Side-chain swaps in a minibinder against oxidized purine nucleoside triphosphate hydrolase

The target was oxidized purine nucleoside triphosphate hydrolase, represented by this sequence: MSLTKLFTLVFLRKEDQILLGLKKRGFGMNKWNGFGGKVEPHETIIEAAVRELSEESRMTVKPSDLINIAHLEFTFHEEPVMMDVRVFVTKTFEGTPKETEEMAPKWFNIKDLPFSKMWPDDEIWFPYMLEGKKFVGKFHYKGFDTILHHTIEEQESMEAFYANRK

The starting design was a 78-residue minibinder: MEEELRELKRMLAEFLRRVDELEEKRRRGEKLSDNELIVLLMFYDLIFGEILRLAEKDPSVSELKPALIEGNDKIFNN

The two are predicted to dock like this:
Amino acid sequence: MSLTKLFTLVFLRKEDQILLGLKKRGFGMNKWNGFGGKVEPHETIIEAAVRELSEESRMTVKPSDLINIAHLEFTFHEEPVMMDVRVFVTKTFEGTPKETEEMAPKWFNIKDLPFSKMWPDDEIWFPYMLEGKKFVGKFHYKGFDTILHHTIEEQESMEAFYANRK
Amino acid sequence: MEEELRELKRMLAEFLRRVDELEEKRRRGEKLSDNELIVLLMFYDLIFGEILRLAEKDPSVSELKPALIEGNDKIFNN
Repeated sequence: MSLTKLFTLVFLRKEDQILLGLKKRGFGMNKWNGFGGKVEPHETIIEAAVRELSEESRMTVKPSDLINIAHLEFTFHEEPVMMDVRVFVTKTFEGTPKETEEMAPKWFNIKDLPFSKMWPDDEIWFPYMLEGKKFVGKFHYKGFDTILHHTIEEQESMEAFYANRK
Repeated sequence: MEEELRELKRMLAEFLRRVDELEEKRRRGEKLSDNELIVLLMFYDLIFGEILRLAEKDPSVSELKPALIEGNDKIFNN
């Protein structure tokens, strides 16, 4: 089976905190991450980001408040799997995080992030996100825990990056 | 909708067949590879998302959820 899919990943921020969720089942289980999932055929990337955030955390954001800050690509050694992930951040949201069937949300102080319980790539690129940078990251994994190689390239804007790929 | 539901059920059946195959492998004392687990877990997420999407139009599709969750838990002892 070959899996090449477009995904969203959303991080909510307030003051010195960031909202993460503990994935309860499925890919990434027992790891803390942002909220997101597959972009469906009938929706835009932004619509998917808003929908997945609501489904997994019950938090509400306006599409216009999401800022695309990164493009991440993940490949896995000896597997025909490629994940294209569009990363969004916002400081503007409504609601109180609630546990769902898939995620258990929690606010973390950005100075005390649970990197040992997150995907290894997060520790590499979170500093870029937390410093307000725009970037493209590419990560090649062997298994769940080993990054064989990666690149990170800062961008002036994500819009220009995507325009040059067309 | 009928074609999409038929495909969803096929995906779920294939997922459960894969779970059975991996369980048998484990019962024989074989270690499951990270790649096998990665693929299975990605398949779980794909099916779960399809169940949610189709259940918006036909709530009875949610009846497939318990089988999917049970399959995941068999491999990971949850």

The site combined a target loop carrying R25, G26 and F27 with a nonpolar patch formed by F27, F76, V81, M83 and F144. Around these lay charged target residues, including K23, E40, E52, E55, E79, E101 and E102. The binder met this surface mainly with its second helix, while its third helix reached target R25, M29 and E101. All structures and binding effects described here were computed and would have to be confirmed by experiment.

The first trial, Y44L in the second helix, was predicted to diminish binding relative to the starting design. The tyrosine had rested against target R25 and G26, and with leucine the binder could not be placed reliably. A broad, flat ring probably covered this stretch of loop better than a shorter, branched side chain could.

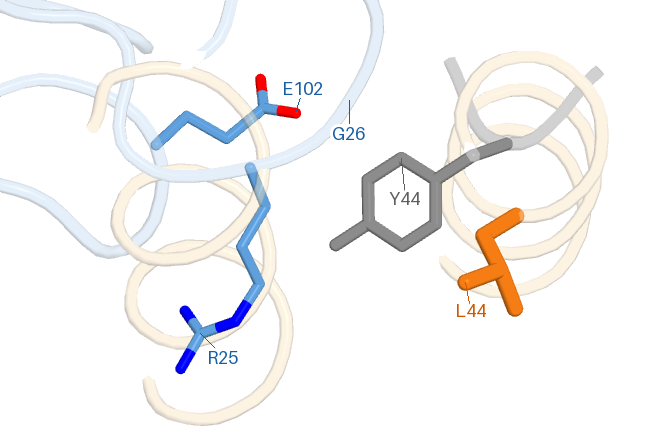
Y44L is shown near target R25, G26 and E102, with the variant laid onto the earlier pose, the old side chain in gray, the new in orange and target residues in blue. Dashes in these pictures mark polar contacts in a single prediction; some don't hold up in repeat predictions, and the text doesn't count them.

N78Q, at the binder's C-terminus, left predicted affinity about the same. Neither asparagine nor the longer glutamine kept a persistent contact with the target in this comparison. Elsewhere, binder R53 stopped packing against target E40, at no evident cost. The swap was not kept.

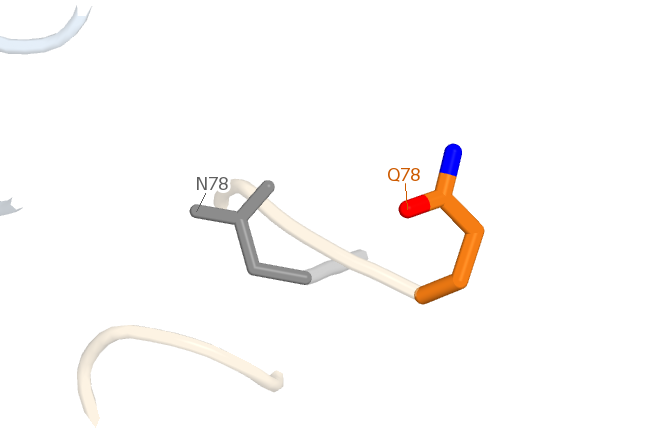
N78Q is shown with the old binder laid onto the new pose and no target residue near enough to draw.

D34Q, in the second helix, scored level with the running best. Aspartate had lain against target G143 and F144, whereas glutamine only grazed them. This suggested that neither the negative charge nor that close fit contributed much, and the aspartate stayed.

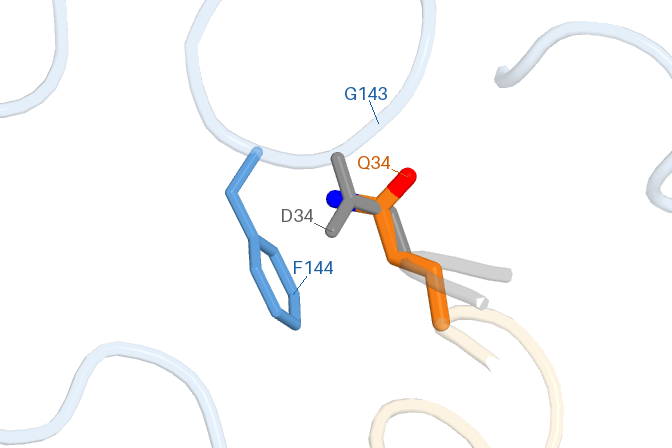
D34Q is shown beside target G143 and F144.

The next trial, G49Y, was predicted to impair binding. Glycine at this point in the second helix had only brushed target E40, and the tyrosine variant had no dependable binding arrangement. A large ring may have been hard to accommodate where there had been no side chain at all.

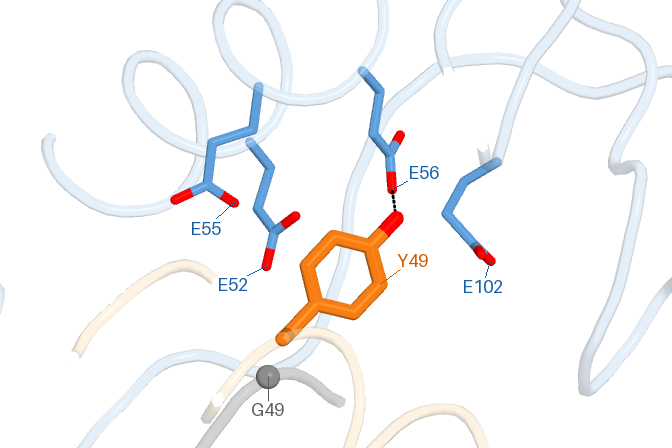
G49Y is shown with target E52, E55, E56 and E102.

With D45N, predicted affinity decreased. This second-helix aspartate had formed a salt bridge with target K23, lain against G26 and F27, and hydrogen-bonded to the F27 backbone, although it also sat near the like-charged E102. Asparagine has nearly the same shape but no charge, and the variant could not be positioned with confidence. The attraction to target K23 therefore seemed to outweigh any repulsion from E102.

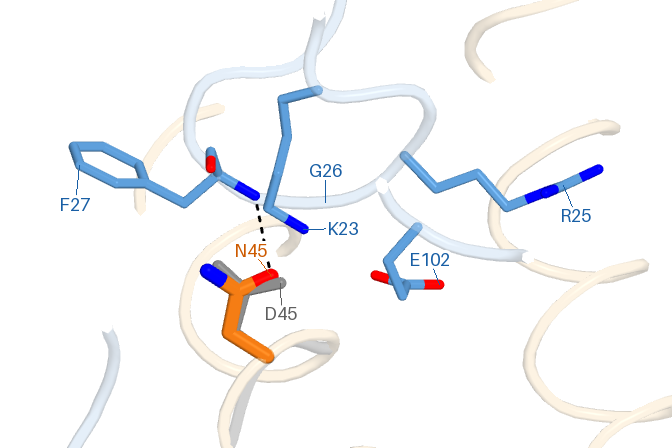
D45N is shown among target K23, R25, G26, F27 and E102.

N35Y, early in the second helix, scored below the running best. Asparagine had hydrogen-bonded to the backbone of target H77 and touched E79, while tyrosine left the binder's placement uncertain. A short amide can meet a backbone at close range, a geometry that the much longer tyrosine probably could not reproduce.

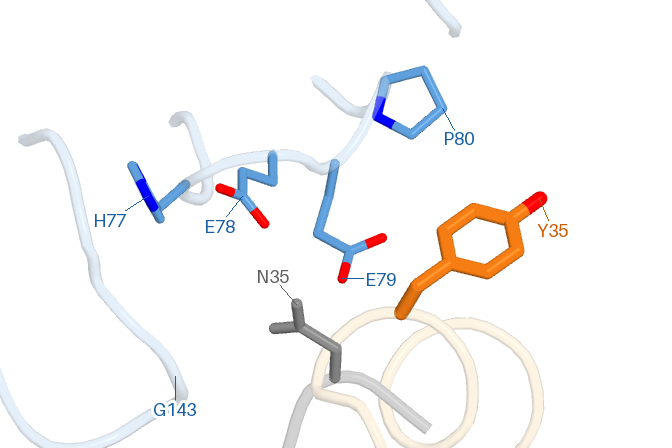
N35Y is shown with target H77, E78, E79, P80 and G143.

D45L was predicted to diminish binding, and no well-defined complex emerged. Leucine is close to aspartate in size, but its side chain can neither pair with target K23 nor hydrogen-bond to the F27 backbone. Nonpolar surface was apparently no substitute for those interactions. The starting design remained the running best.

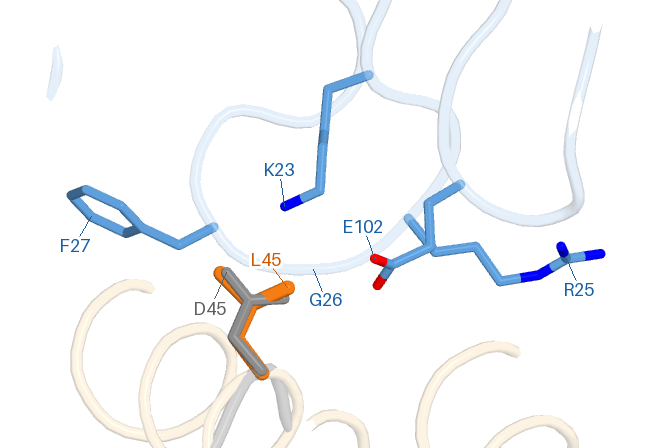
D45L is shown laid onto the earlier pose, with target K23, R25, G26, F27 and E102.

L52K, late in the second helix, was predicted to boost binding. Leucine had made only glancing contact with target E55. Lysine formed salt bridges with target E52, E55 and E102 and packed against the latter two, while binder D45 no longer lay close to E102. Placing a positive charge in this acidic cluster probably more than repaid the cost of approaching target R51. The variant became the running best.

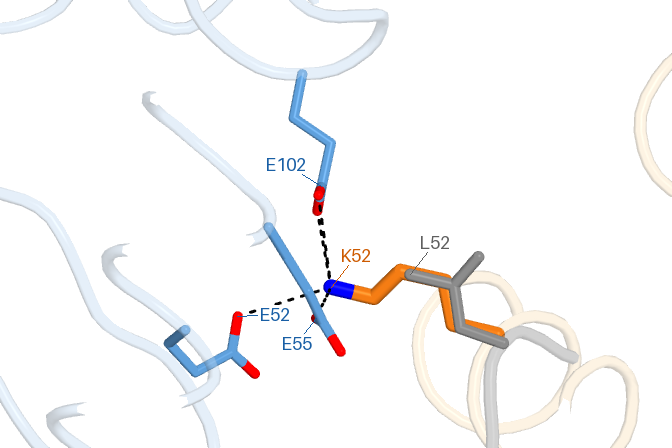
L52K is shown with target E52, E55 and E102.

K52H scored below that new running best. Histidine still touched target E55 and made a hydrogen bond to it, but the salt bridges disappeared and binder D45 was again near target E102. Being shorter and mostly uncharged at neutral pH, histidine seemed less suited to the cluster, and lysine was retained.

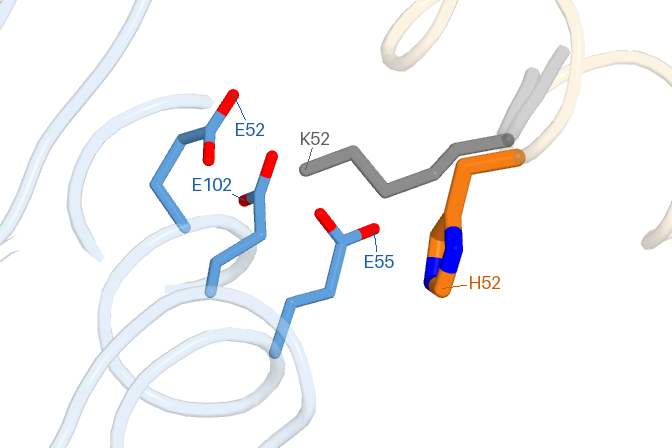
K52H is shown beside target E52, E55 and E102.

With D73K, in the third helix, predicted affinity decreased sharply. Aspartate had formed a salt bridge with target R25, and after the charge reversal the binder had no reliable placement. The likely cause was that an attraction to the arginine had turned into a repulsion.

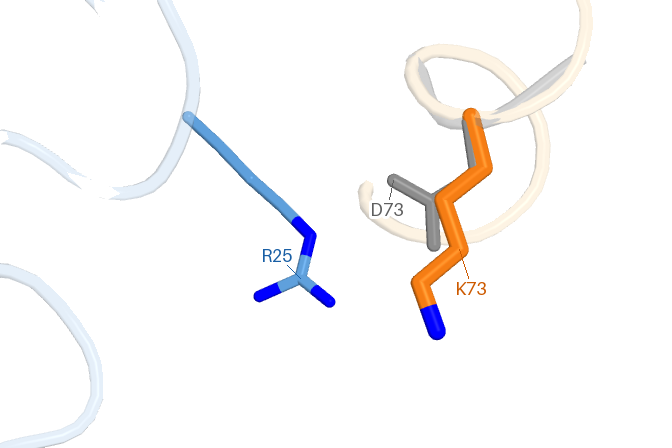
D73K is shown laid onto the earlier pose, next to target R25.

F48N, in the second helix, was predicted to impair binding. Phenylalanine had packed against target E102, which asparagine scarcely reached. Binder K52 lost its salt bridge to E102 and its proximity to target R51, and binder M42 lost contact with target V81. Binder Y44 and K65 gained a hydrogen bond and a salt bridge to E102, respectively, but these evidently did not compensate. The ring may have helped hold the neighboring contacts in place.

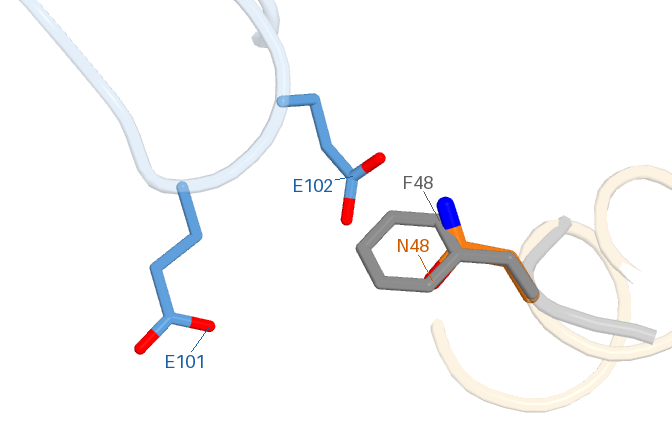
F48N is shown with target E101 and E102.

L41S, also in the second helix, was predicted to improve binding greatly. Leucine had touched target G26, F27 and F144, and its backbone had hydrogen-bonded to that of F27. Serine kept all of this except the F144 contact. Packing was also lost between binder D45 and target F27, and between binder N72 and target R25. The contacts alone did not explain the gain, though a smaller side chain may have let the helix sit more comfortably against the loop. S41 joined K52 in the running best.

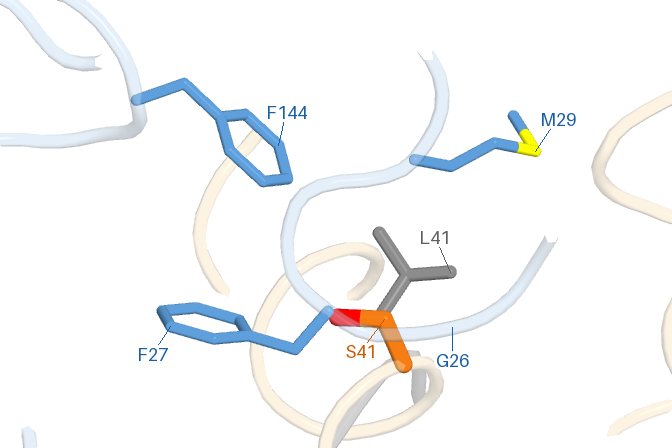
L41S is shown with target G26, F27, M29 and F144.

D45A scored far below this running best. Aspartate had still held its salt bridge to target K23, its contact with G26 and its hydrogen bond to the F27 backbone, whereas the alanine variant gave no trustworthy complex. Trimming this side chain removed the carboxylate, which probably anchored the helix to the loop.

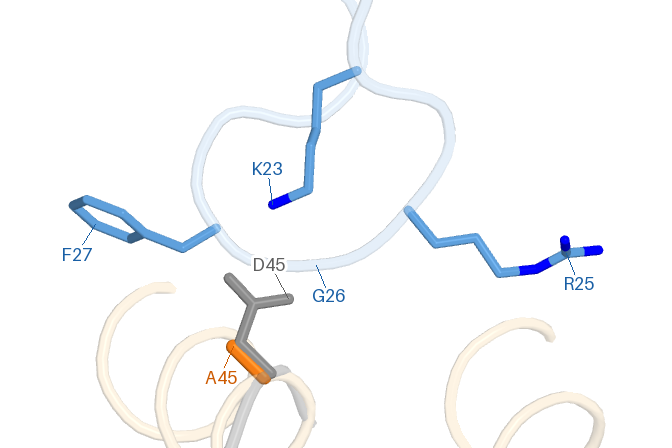
D45A is shown laid onto the earlier pose, with target K23, R25, G26 and F27.

D34F was predicted to diminish binding severely. Aspartate had rested on target G143 and F144, and with phenylalanine the binder's position became uncertain. Because glutamine had been tolerated here in the starting design, the bulk or nonpolar character of the ring was a likelier cause than the loss of charge.

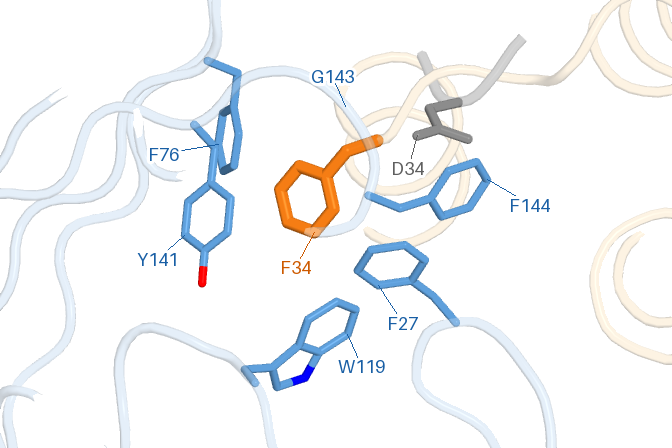
D34F is shown with target F27, F76, W119, Y141, G143 and F144.

With D45Y, predicted affinity decreased steeply, and no clear binding arrangement was found. Tyrosine offered no negative charge for target K23 and was probably too long to preserve the hydrogen bond to the F27 backbone. Amide, aliphatic, small and aromatic replacements had all scored below aspartate, pointing to the missing carboxylate as their shared weakness.

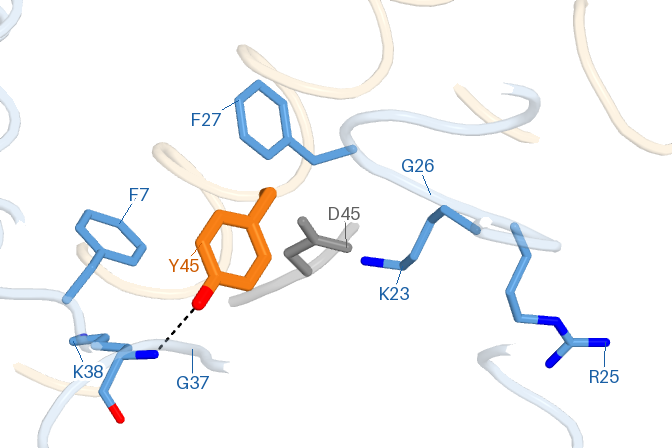
D45Y is shown with target F7, K23, R25, G26, F27, G37 and K38.

V39R, in the second helix, was predicted to boost binding. Valine had simply lain against target E79, while arginine kept that packing and added a salt bridge. Giving the glutamate an oppositely charged partner plausibly accounted for the gain, and the swap was carried forward.

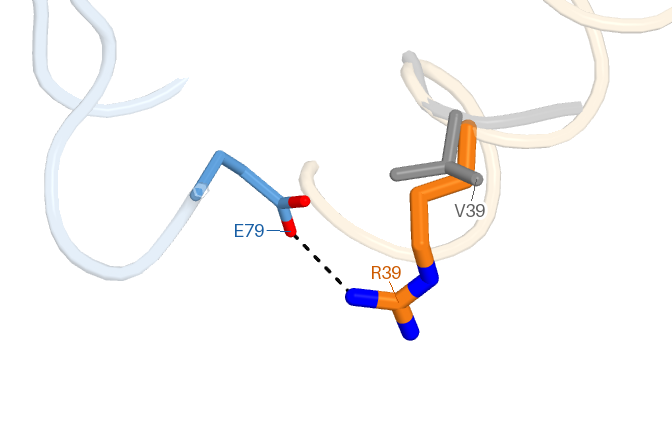
V39R is shown beside target E79.

The best design overall combined L52K, L41S and V39R. It scored far above the starting design and had a confidently predicted interface. Its sequence was: MEEELRELKRMLAEFLRRVDELEEKRRRGEKLSDNELIRLSMFYDLIFGEIKRLAEKDPSVSELKPALIEGNDKIFNN

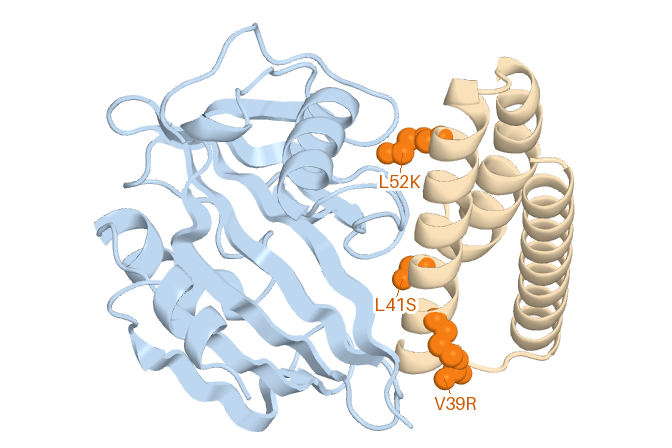
The whole final complex is shown with the target in pale blue, the binder in pale orange and the side chains changed by V39R, L41S and L52K as orange spheres.

Taken together, the predictions favored a binder whose charges complemented the target locally. Aspartates at binder positions 45 and 73 met target K23 and R25, lysine at 52 met the cluster of target E52, E55 and E102, and arginine at 39 met target E79. They also favored a small serine over leucine at binder position 41, aromatic rings at 44 and 48, and asparagine at 35 against the target backbone. Binder L37, I38 and M42 covered the nonpolar patch, although no swap tested them. The changes to avoid, by these predictions, were removing the carboxylate at 45, reversing the charge at 73, giving up the positive charge at 52, replacing the rings at 44 and 48 with smaller groups, and introducing bulky aromatics at 34, 35 or 49.